Interviewer: How does a helical binder cover a surface where exposed hydrophobic side chains lie among charged ones? That is the problem at this site on Pseudomonas glutamate 5-kinase.

The target sequence is MTRRLGPATTKPPAAGAGSSTKSEVSVRDEMQAIFGQMFDSVFSESVTSFAGEYPGPGVFDPVTETTTSQPVRYSGRGVFHNYEANRIDGINILVGDIQLIALINEVSDQPAVGHELSTTDVVPILGGPLAGYRIVRVGGDPAGVHHDLQLRKA

The starting design, a 72-residue minibinder, is NKKEKLLEEMRKMLISFLRQGGKLVREFKKAKSPEELEEAQKKFDKLAKDFRRMERKFEKKLEEIEKEEKKK

Predicted complex (target, then binder):
């Protein structure tokens, strides 16, 4: 099991097709590969690259006796989607909130509430780049294959 | 327009399939017996087939819409 991404180039063992029992890790890797191929092909017009950013851990400098932190930036790609009107209640989901769906293996860090997200490319549902949005909710199953992020303009 | 509506349908379906995939990974994690693993494997095979079928369907629809837009 890899600590960051599943194997990229390793050929699977010669197991019988469709008859062998799979482990949790093997299934997750296969599902993410299948969805990644769809992001490359039929969904490519819906997929946009993004950057995420948050303050890093503080590092004490004993010479200056100060603690500083550097921003941590990470990258991914995903599908930005408008919430259905019947889900917008003005309390949990506000008008203008955006849902971001991304594959866990394609995001280089762990998204969390408060992270700022941006894009340089056009986001289809916006007709322009994403700017000034923060994660207000991290959804999805930690054992699953994707992040389900609720974004709100600051 | 027709393309934007299809892309919205595709995004909704993608979200649905991703949620099903996540639930399936959890089923493999929680399975404790050979029978439970076999049942989860059957669900995996079905989901993969359904997913590939839907991918081909959307690809064809996108191609048809793009051909119509080029004629205009």
């Amino acid at each position: 099991m890899t600590r960051r991404l599943g194997p990229a180039t390793t050929k699977p063992p010669a197991a019988g097709a469709g008859s062998s029992t799979k482990s949790e890790v093997s299934v997750r890797d296969e599902m993410q590969a299948i969805f990644g191929q769809m992001f490359d092909s039929v969904f490519s017009e819906s997929v946009t690259s993004f950057a995420g950013e948050y303050p890093g851990p503080g590092v004490f400098d004993p010479v200056t006796e100060t603690t500083t932190s550097q921003p941590v930036r990470y990258s991914g790609r995903g599908v930005f989607h408008n919430y259905e009107a019947n889900r917008i209640d003005g309390i949990n989901i506000l008008v203008g909130d955006i849902q971001l769906i991304a594959l866990i293996n394609e995001v280089s860090d762990q998204p969390a509430v408060g992270h700022e997200l941006s894009t340089t490319d056009v986001v289809p549902i916006l007709g322009g780049p994403l700017a000034g949005y923060r994660i207000v909710r991290v959804g999805g199953d930690p054992a699953g294959v994707h992040h389900d992020l609720q974004l709100r303009k600051a | 327009n027709k393309k934007e509506k299809l892309l919205e349908e595709m995004r909704k379906m993608l979200i649905s399939f991703l949620r099903q995939g996540g639930k399936l990974v959890r089923e493999f994690k929680k399975a404790k017996s050979p029978e439970e693993l076999e049942e989860a494997q059957k669900k995996f095979d079905k989901l993969a087939k359904d997913f590939r079928r839907m991918e081909r369907k959307f690809e064809k629809k996108l191609e048809e819409i793009e051909k119509e837009e080029k004629k205009k």

Designer: It has to bury the oily groups without stranding the charges. All structures and outcomes here are model predictions, and none is measured. Each trial mutates the incumbent, the best binder so far.

Interviewer: The first trial is Glu8Leu/Asp45Gln. Binder Glu8 hydrogen-bonds to target His81 but sits near the like charge of target Glu84. Asp45 has no steady contact.

Designer: The pair is predicted to diminish binding. Leu8 only grazes His81, and Gln45 stays clear of the target. The lost hydrogen bond may outweigh any relief from repulsion.

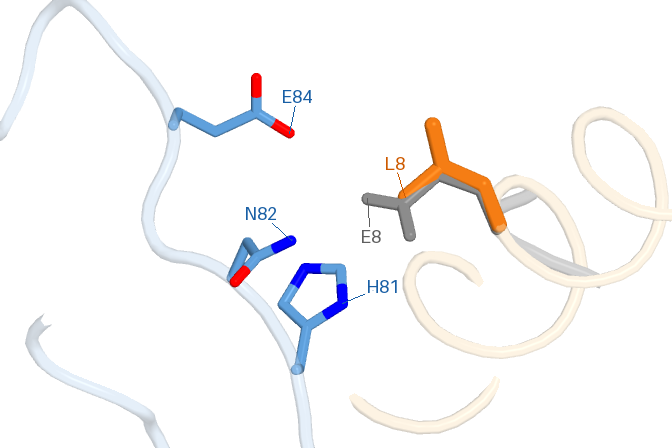
Glu8Leu near target His81 and Glu84, with the old side chain gray, the new one orange and target residues blue. These views use one predicted model apiece and draw its polar contacts as dashes; some don't hold up in repeat predictions, and the text doesn't count them.

Interviewer: What about Leu7Glu/Ile15Lys? In the binder's first helix, Leu7 brushes target Glu45 and Ser46, while Ile15 rests against target His81 and Ile101.

Designer: Predicted binding diminishes. Glu7 hydrogen-bonds to Ser46, but Lys15 merely skims target Gln99, and the pose shifts. A charge probably suits that strand surface poorly.

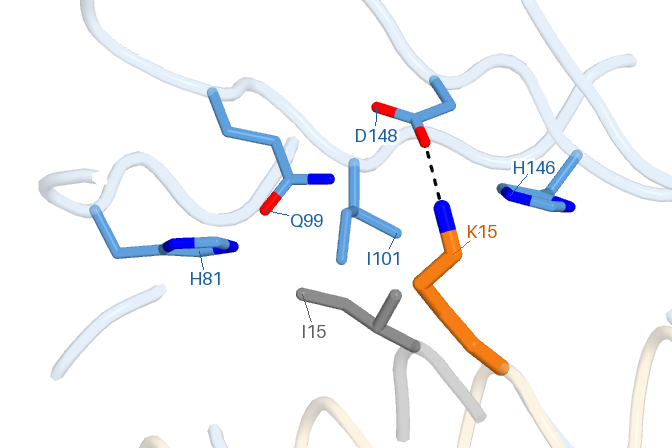
Ile15Lys with target His81, Gln99 and Ile101.

Interviewer: Next is Arg19Ser/Arg52Glu. Binder Arg19 forms a salt bridge with target Asp148, close to target Arg87, and Arg52 grazes target Gln37.

Designer: Binding is predicted to stay about level, so the incumbent stands. Ser19 lightly touches target His146, and Glu52 has no steady partner. Losing an attraction and a repulsion together may cancel out.

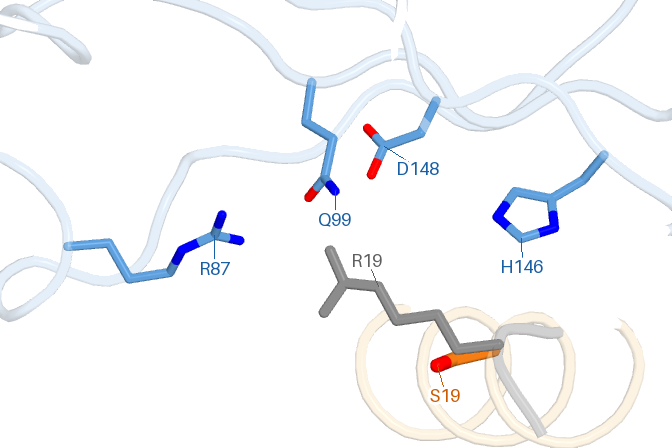
Arg19Ser with target Arg87, His146 and Asp148.

Interviewer: Ile15Met/Phe44Met changes both helices. Besides Ile15 on the strands, there is Phe44, lying against target Lys22, Val27, Glu30 and Met31.

Designer: These mutations are predicted to diminish binding. Met15 keeps only Ile101, and Met44 loses Lys22. Flexible chains may fill these spaces less well than a branch and a ring.

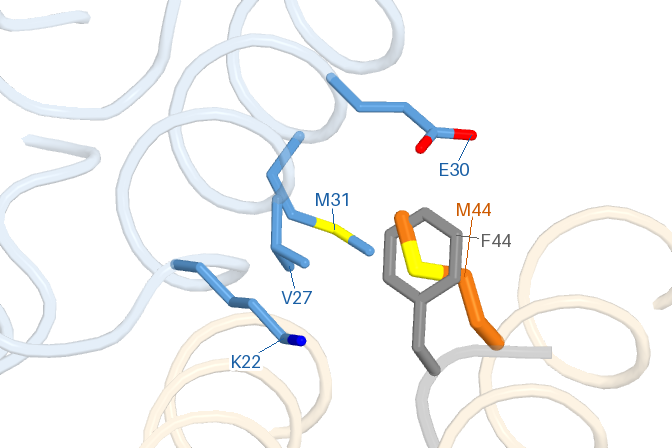
Phe44Met with target Lys22, Val27, Glu30 and Met31.

Interviewer: And Leu24Asn/Phe44Gln? It replaces the same ring, along with binder Leu24, which has no steady target contact.

Designer: Here the prediction is sharply diminished binding. Gln44 retains just target Val27, and Asn24 touches nothing consistently. Polar amides likely leave this hydrophobic stretch of target helix poorly covered.

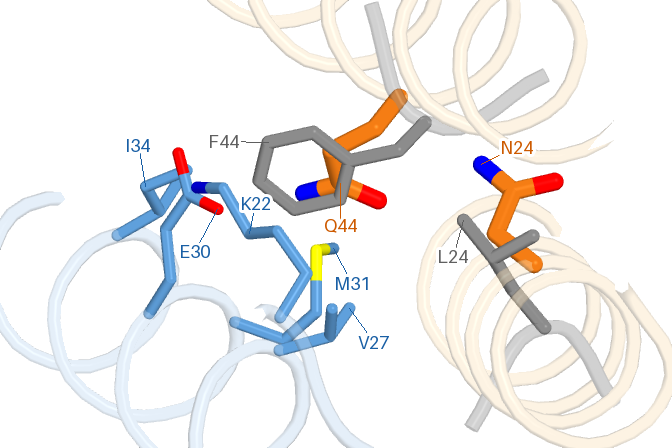
Phe44Gln and Leu24Asn with target Val27, Met31 and Ile34.

Interviewer: Take Leu14Phe/Phe17Val/Glu55Tyr. Leu14 nestles among target Phe35, Phe39, Phe43 and Val79, and Phe17 meets Phe35. Glu55 contacts target Met38 and Val42 and hydrogen-bonds to Ser41.

Designer: Together they are predicted to diminish binding greatly. No reliable pose emerges, so contacts cannot explain it. Crowding by the larger Phe14 is one possibility.

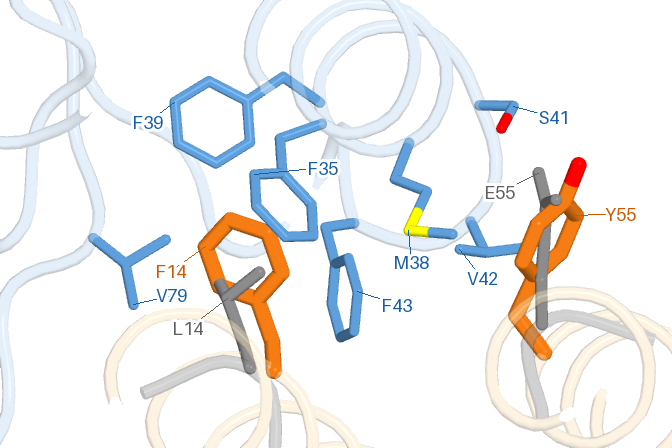
Leu14Phe and Glu55Tyr with target Phe35, Met38, Phe39, Val42 and Phe43.

Interviewer: What does Phe44Trp do alone, enlarging the ring beside target Lys22, Val27, Glu30 and Met31?

Designer: It is predicted to diminish binding. Trp44 reaches target Ile34 but leaves Lys22 and Val27, and binder Leu47 loses Met31. The indole seems to unsettle its neighbors in this setting.

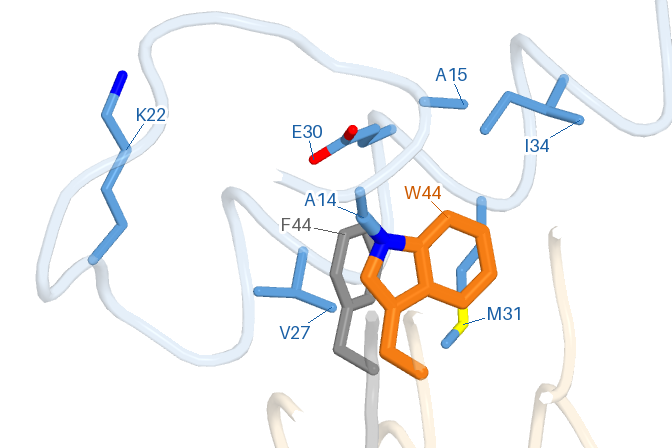
Phe44Trp with target Val27, Glu30, Met31 and Ile34.

Interviewer: Now Leu24Val/Arg26Gln. Leu24 has no regular partner, and Arg26 makes a salt bridge with target Asp141.

Designer: This is predicted to boost binding greatly, and it becomes the incumbent. Val24 meets target Met31, and Gln26 lies against target Pro142. Further along, binder Arg11, Ile15 and Leu18 gain target Pro124, Val79 and Ile101 respectively. Better seating of the helix may outweigh the salt bridge, though neither mutation can take the credit alone.

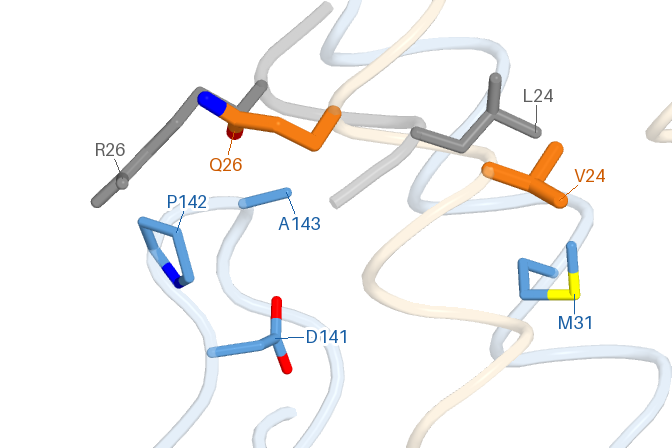
Arg26Gln and Leu24Val with target Met31, Asp141 and Pro142.

Interviewer: On that background comes Arg11Ile/Arg19Ala/Leu62Asn. Arg11 lies along target Ser46, Val79 and Pro124, Arg19 is near target Arg87, and Leu62 brushes target Val42 and Glu45.

Designer: Predicted binding is much diminished. Ile11 touches target Val79 and His81, Ala19 and Asn62 have no steady contacts, and the pose moves. Isoleucine may lack the reach of arginine, whose long stem can pack as well as carry a charge.

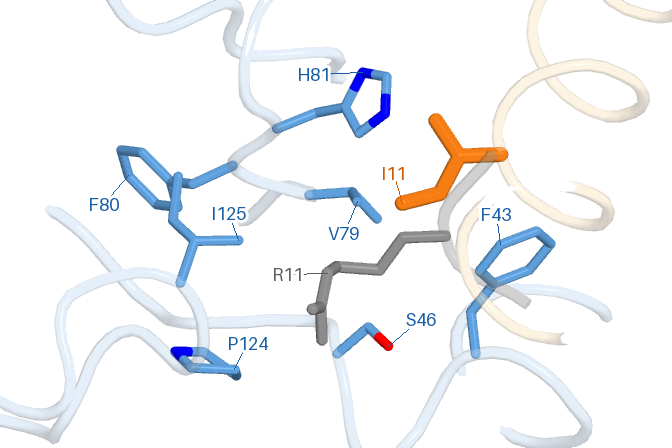
Arg11Ile with target Ser46, Val79, His81 and Pro124.

Interviewer: How does Phe44Trp fare in this incumbent, where Phe44 contacts target Val27, Glu30, Met31 and Ile34?

Designer: It is predicted to diminish binding severely. Trp44 keeps those partners and adds a hydrogen bond to Glu30, but the pose shifts and binder Arg11 leaves target Ser46 and Pro124. A local gain apparently costs the fit elsewhere.

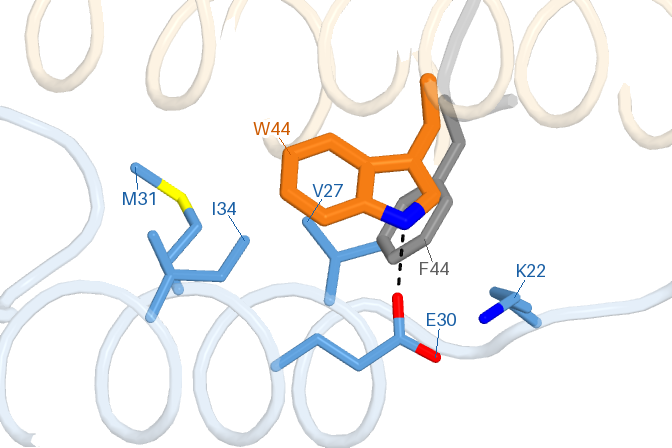
Phe44Trp, with the old binder laid onto the new pose, beside target Val27, Glu30, Met31 and Ile34.

Interviewer: Consider Gly22Arg/Asp45Ile. Binder Gly22 skims target Asp141, Ala143 and Val145, while binder Asp45 lacks a steady contact.

Designer: The model predicts heavily diminished binding. Arg22 presses against target Gly140 and His146, and Ile45 finds no partner. Binder Glu8, Arg11 and Ile15 each lose contact with part of the target, suggesting that bulk at position 22 pries the helix away.

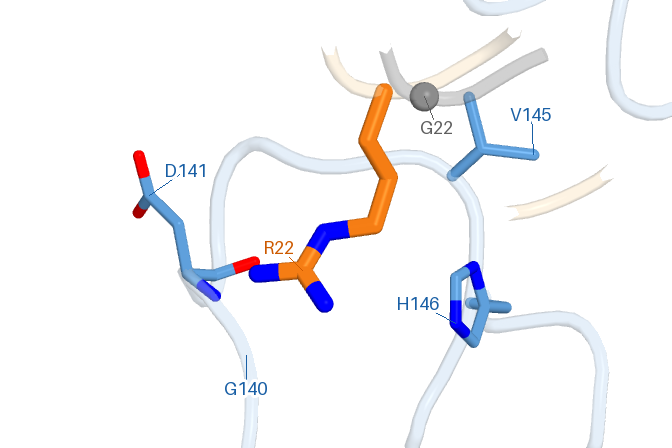
Gly22Arg with target Gly140, Asp141, Val145 and His146.

Interviewer: Leu18Ile just moves a branch. Leu18 sits among target Phe35, Phe39, Ile101 and Leu103.

Designer: That is predicted to boost binding, and it is carried forward. Ile18 trades Leu103 for target His146 and keeps the rest. Branching nearer the backbone probably matches this pocket's shape better.

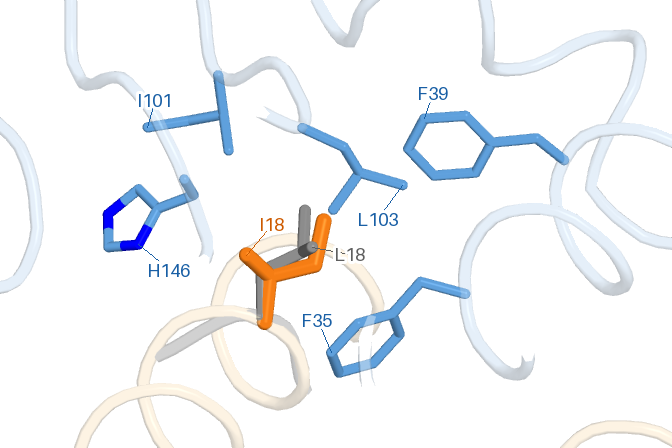
Leu18Ile with target Phe35, Phe39, Ile101, Leu103 and His146.

Interviewer: What of Glu4Gln/Arg19Phe? Glu4 has no steady contact, and Arg19 is between target Asp148 and Arg87.

Designer: No real change in binding is predicted, and neither is kept. Gln4 stays unengaged. Phe19 covers target Ile101 and His146, perhaps offset by losses such as the hydrogen bond from binder Glu8 to target His81.

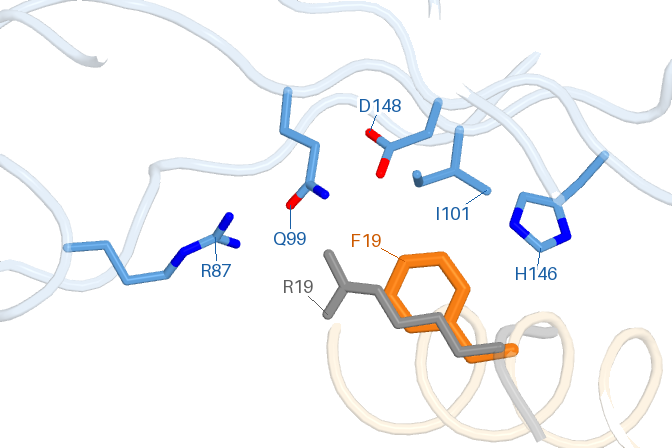
Arg19Phe with target Arg87, Ile101, His146 and Asp148.

Interviewer: Then Lys3Arg/Met10Gln/Phe58His. Lys3 pairs with target Glu45, Met10 touches target Val42 and Phe43, and Phe58 also meets Phe43.

Designer: Predicted binding hardly moves, so the incumbent remains. Arg3 preserves the salt bridge, Gln10 and His58 both touch Phe43, and Gln10 hydrogen-bonds to target Ser46. This edge seems to tolerate polar groups that still pack.

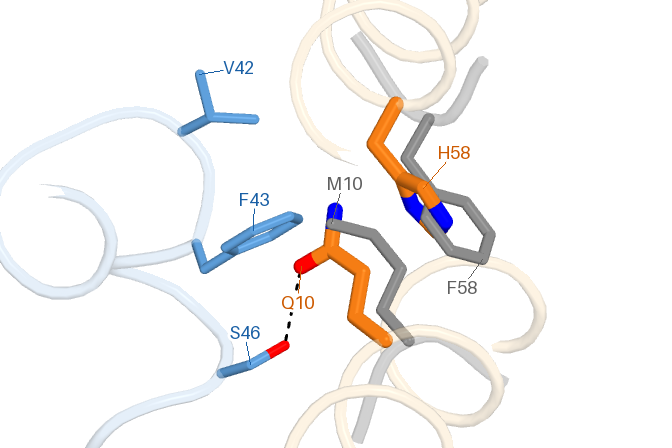
Met10Gln and Phe58His with target Val42, Phe43 and Ser46.

Interviewer: What happens with Lys29Asp/Phe44Trp/Phe51Met? Lys29 rests against target Glu24, Phe44 against target Val27, Glu30 and Met31, and Phe51 against target Met31, Ile34, Phe35 and Met38.

Designer: The combination is predicted to boost binding and takes over as incumbent. Asp29 grazes target Ala143. Trp44 keeps the old ring's partners and adds Ile34, while Met51 holds only Phe35 and Met38. Since tryptophan alone fares poorly, the slimmer methionine may be making room for it.

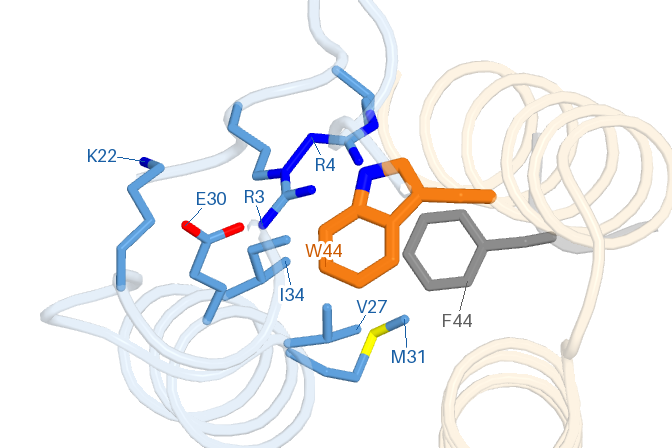
Phe44Trp with target Val27, Glu30, Met31 and Ile34.

Interviewer: Met51Phe restores the ring where Met51 contacts target Phe35 and Met38. What follows?

Designer: The reversal is predicted to diminish binding. Phe51 keeps Met38 and touches target Pro7, but misses Phe35. This isolates methionine as the better choice alongside Trp44, and fits the idea that the two rings compete for space.

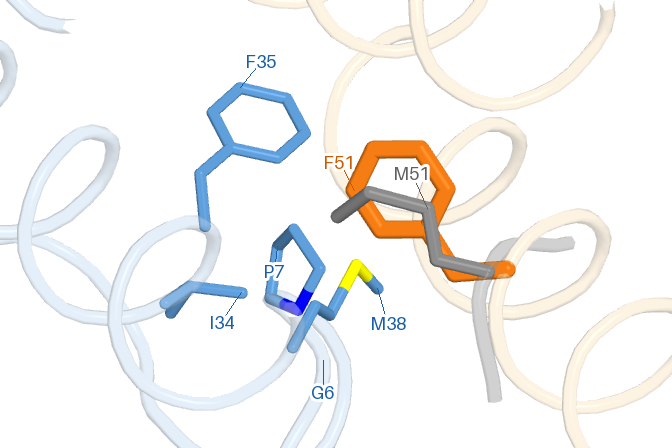
Met51Phe with target Pro7, Phe35 and Met38.

Interviewer: Val24Ala/Glu55Asp shortens both side chains. Val24 touches target Met31, and Glu55 lies along target Met38 and Val42.

Designer: Diminished binding is the prediction. Ala24 scarcely reaches Met31, Asp55 keeps only Val42, and binder Trp44 loses target Ile34. Both replacements look too short, although their effects cannot be separated.

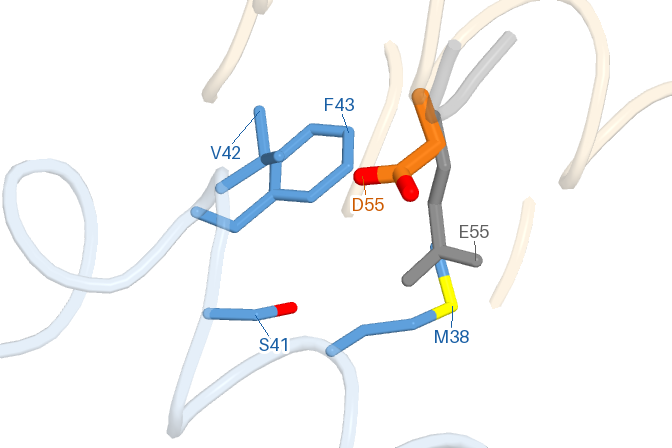
Glu55Asp with target Met38 and Val42.

Interviewer: And Ser16Gly/Arg52Lys? Ser16 has no steady partner, while Arg52 leans on target Leu5.

Designer: Binding is predicted to be essentially unchanged, and the incumbent stays. Neither new residue contacts the target consistently, so the Leu5 contact probably matters little.

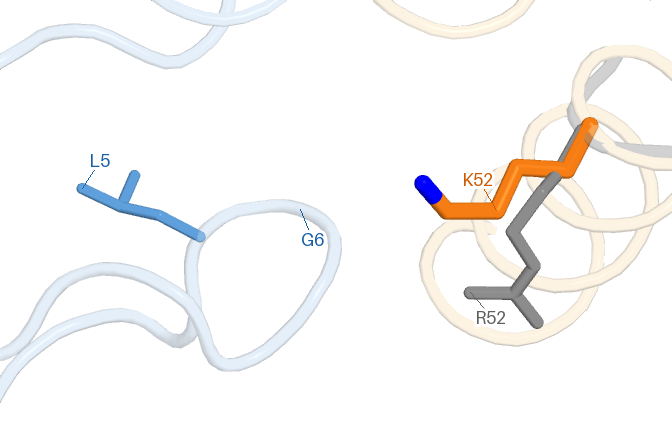
Arg52Lys with target Leu5 and Gly6.

Interviewer: Which design comes out best overall?

Designer: The one carrying Leu18Ile/Leu24Val/Arg26Gln/Lys29Asp/Phe44Trp/Phe51Met. It has a confidently modelled interface and is predicted to bind far better than the start.

Its sequence is NKKEKLLEEMRKMLISFIRQGGKVVQEFDKAKSPEELEEAQKKWDKLAKDMRRMERKFEKKLEEIEKEEKKK

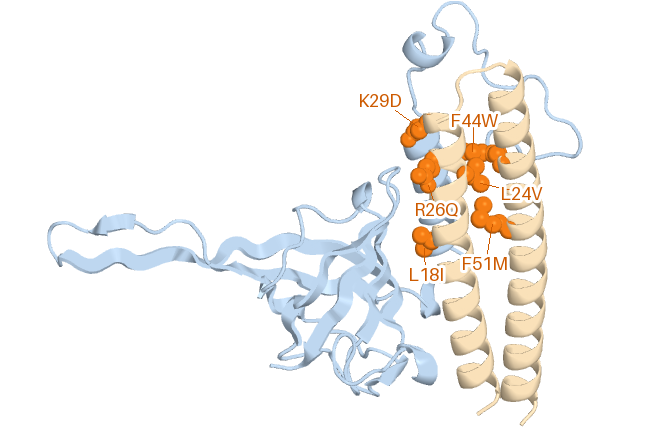
The final complex, with the target pale blue, the binder pale orange and side chains that differ from the start as orange spheres.

Interviewer: So what does this target want from a binder?

Designer: The predictions favor a closely fitted hydrophobic face. Binder Leu14, Ile15 and Ile18 supply aliphatic chains for the patch formed by target Phe35, Phe39, Phe43, Val79 and Ile101. Binder Val24, Val25, Trp44 and Met51 cover the target helix from Val27 to Met38, with tryptophan favored only in company that includes the flexible Met51.

Around that face, they favor keeping binder Glu8 for its hydrogen bond to target His81, the long Arg11 and Glu55 for their reach, and Gln26 beside target Pro142. Binder positions 3, 10, 19, 52 and 58 appear more tolerant.

They argue against a charge at binder position 15, bulk at 22, a polar amide at 44 and shortening 24 and 55, though these lessons come from combined mutations. Above all, they disfavor gaining a local contact at the expense of the way both helices sit.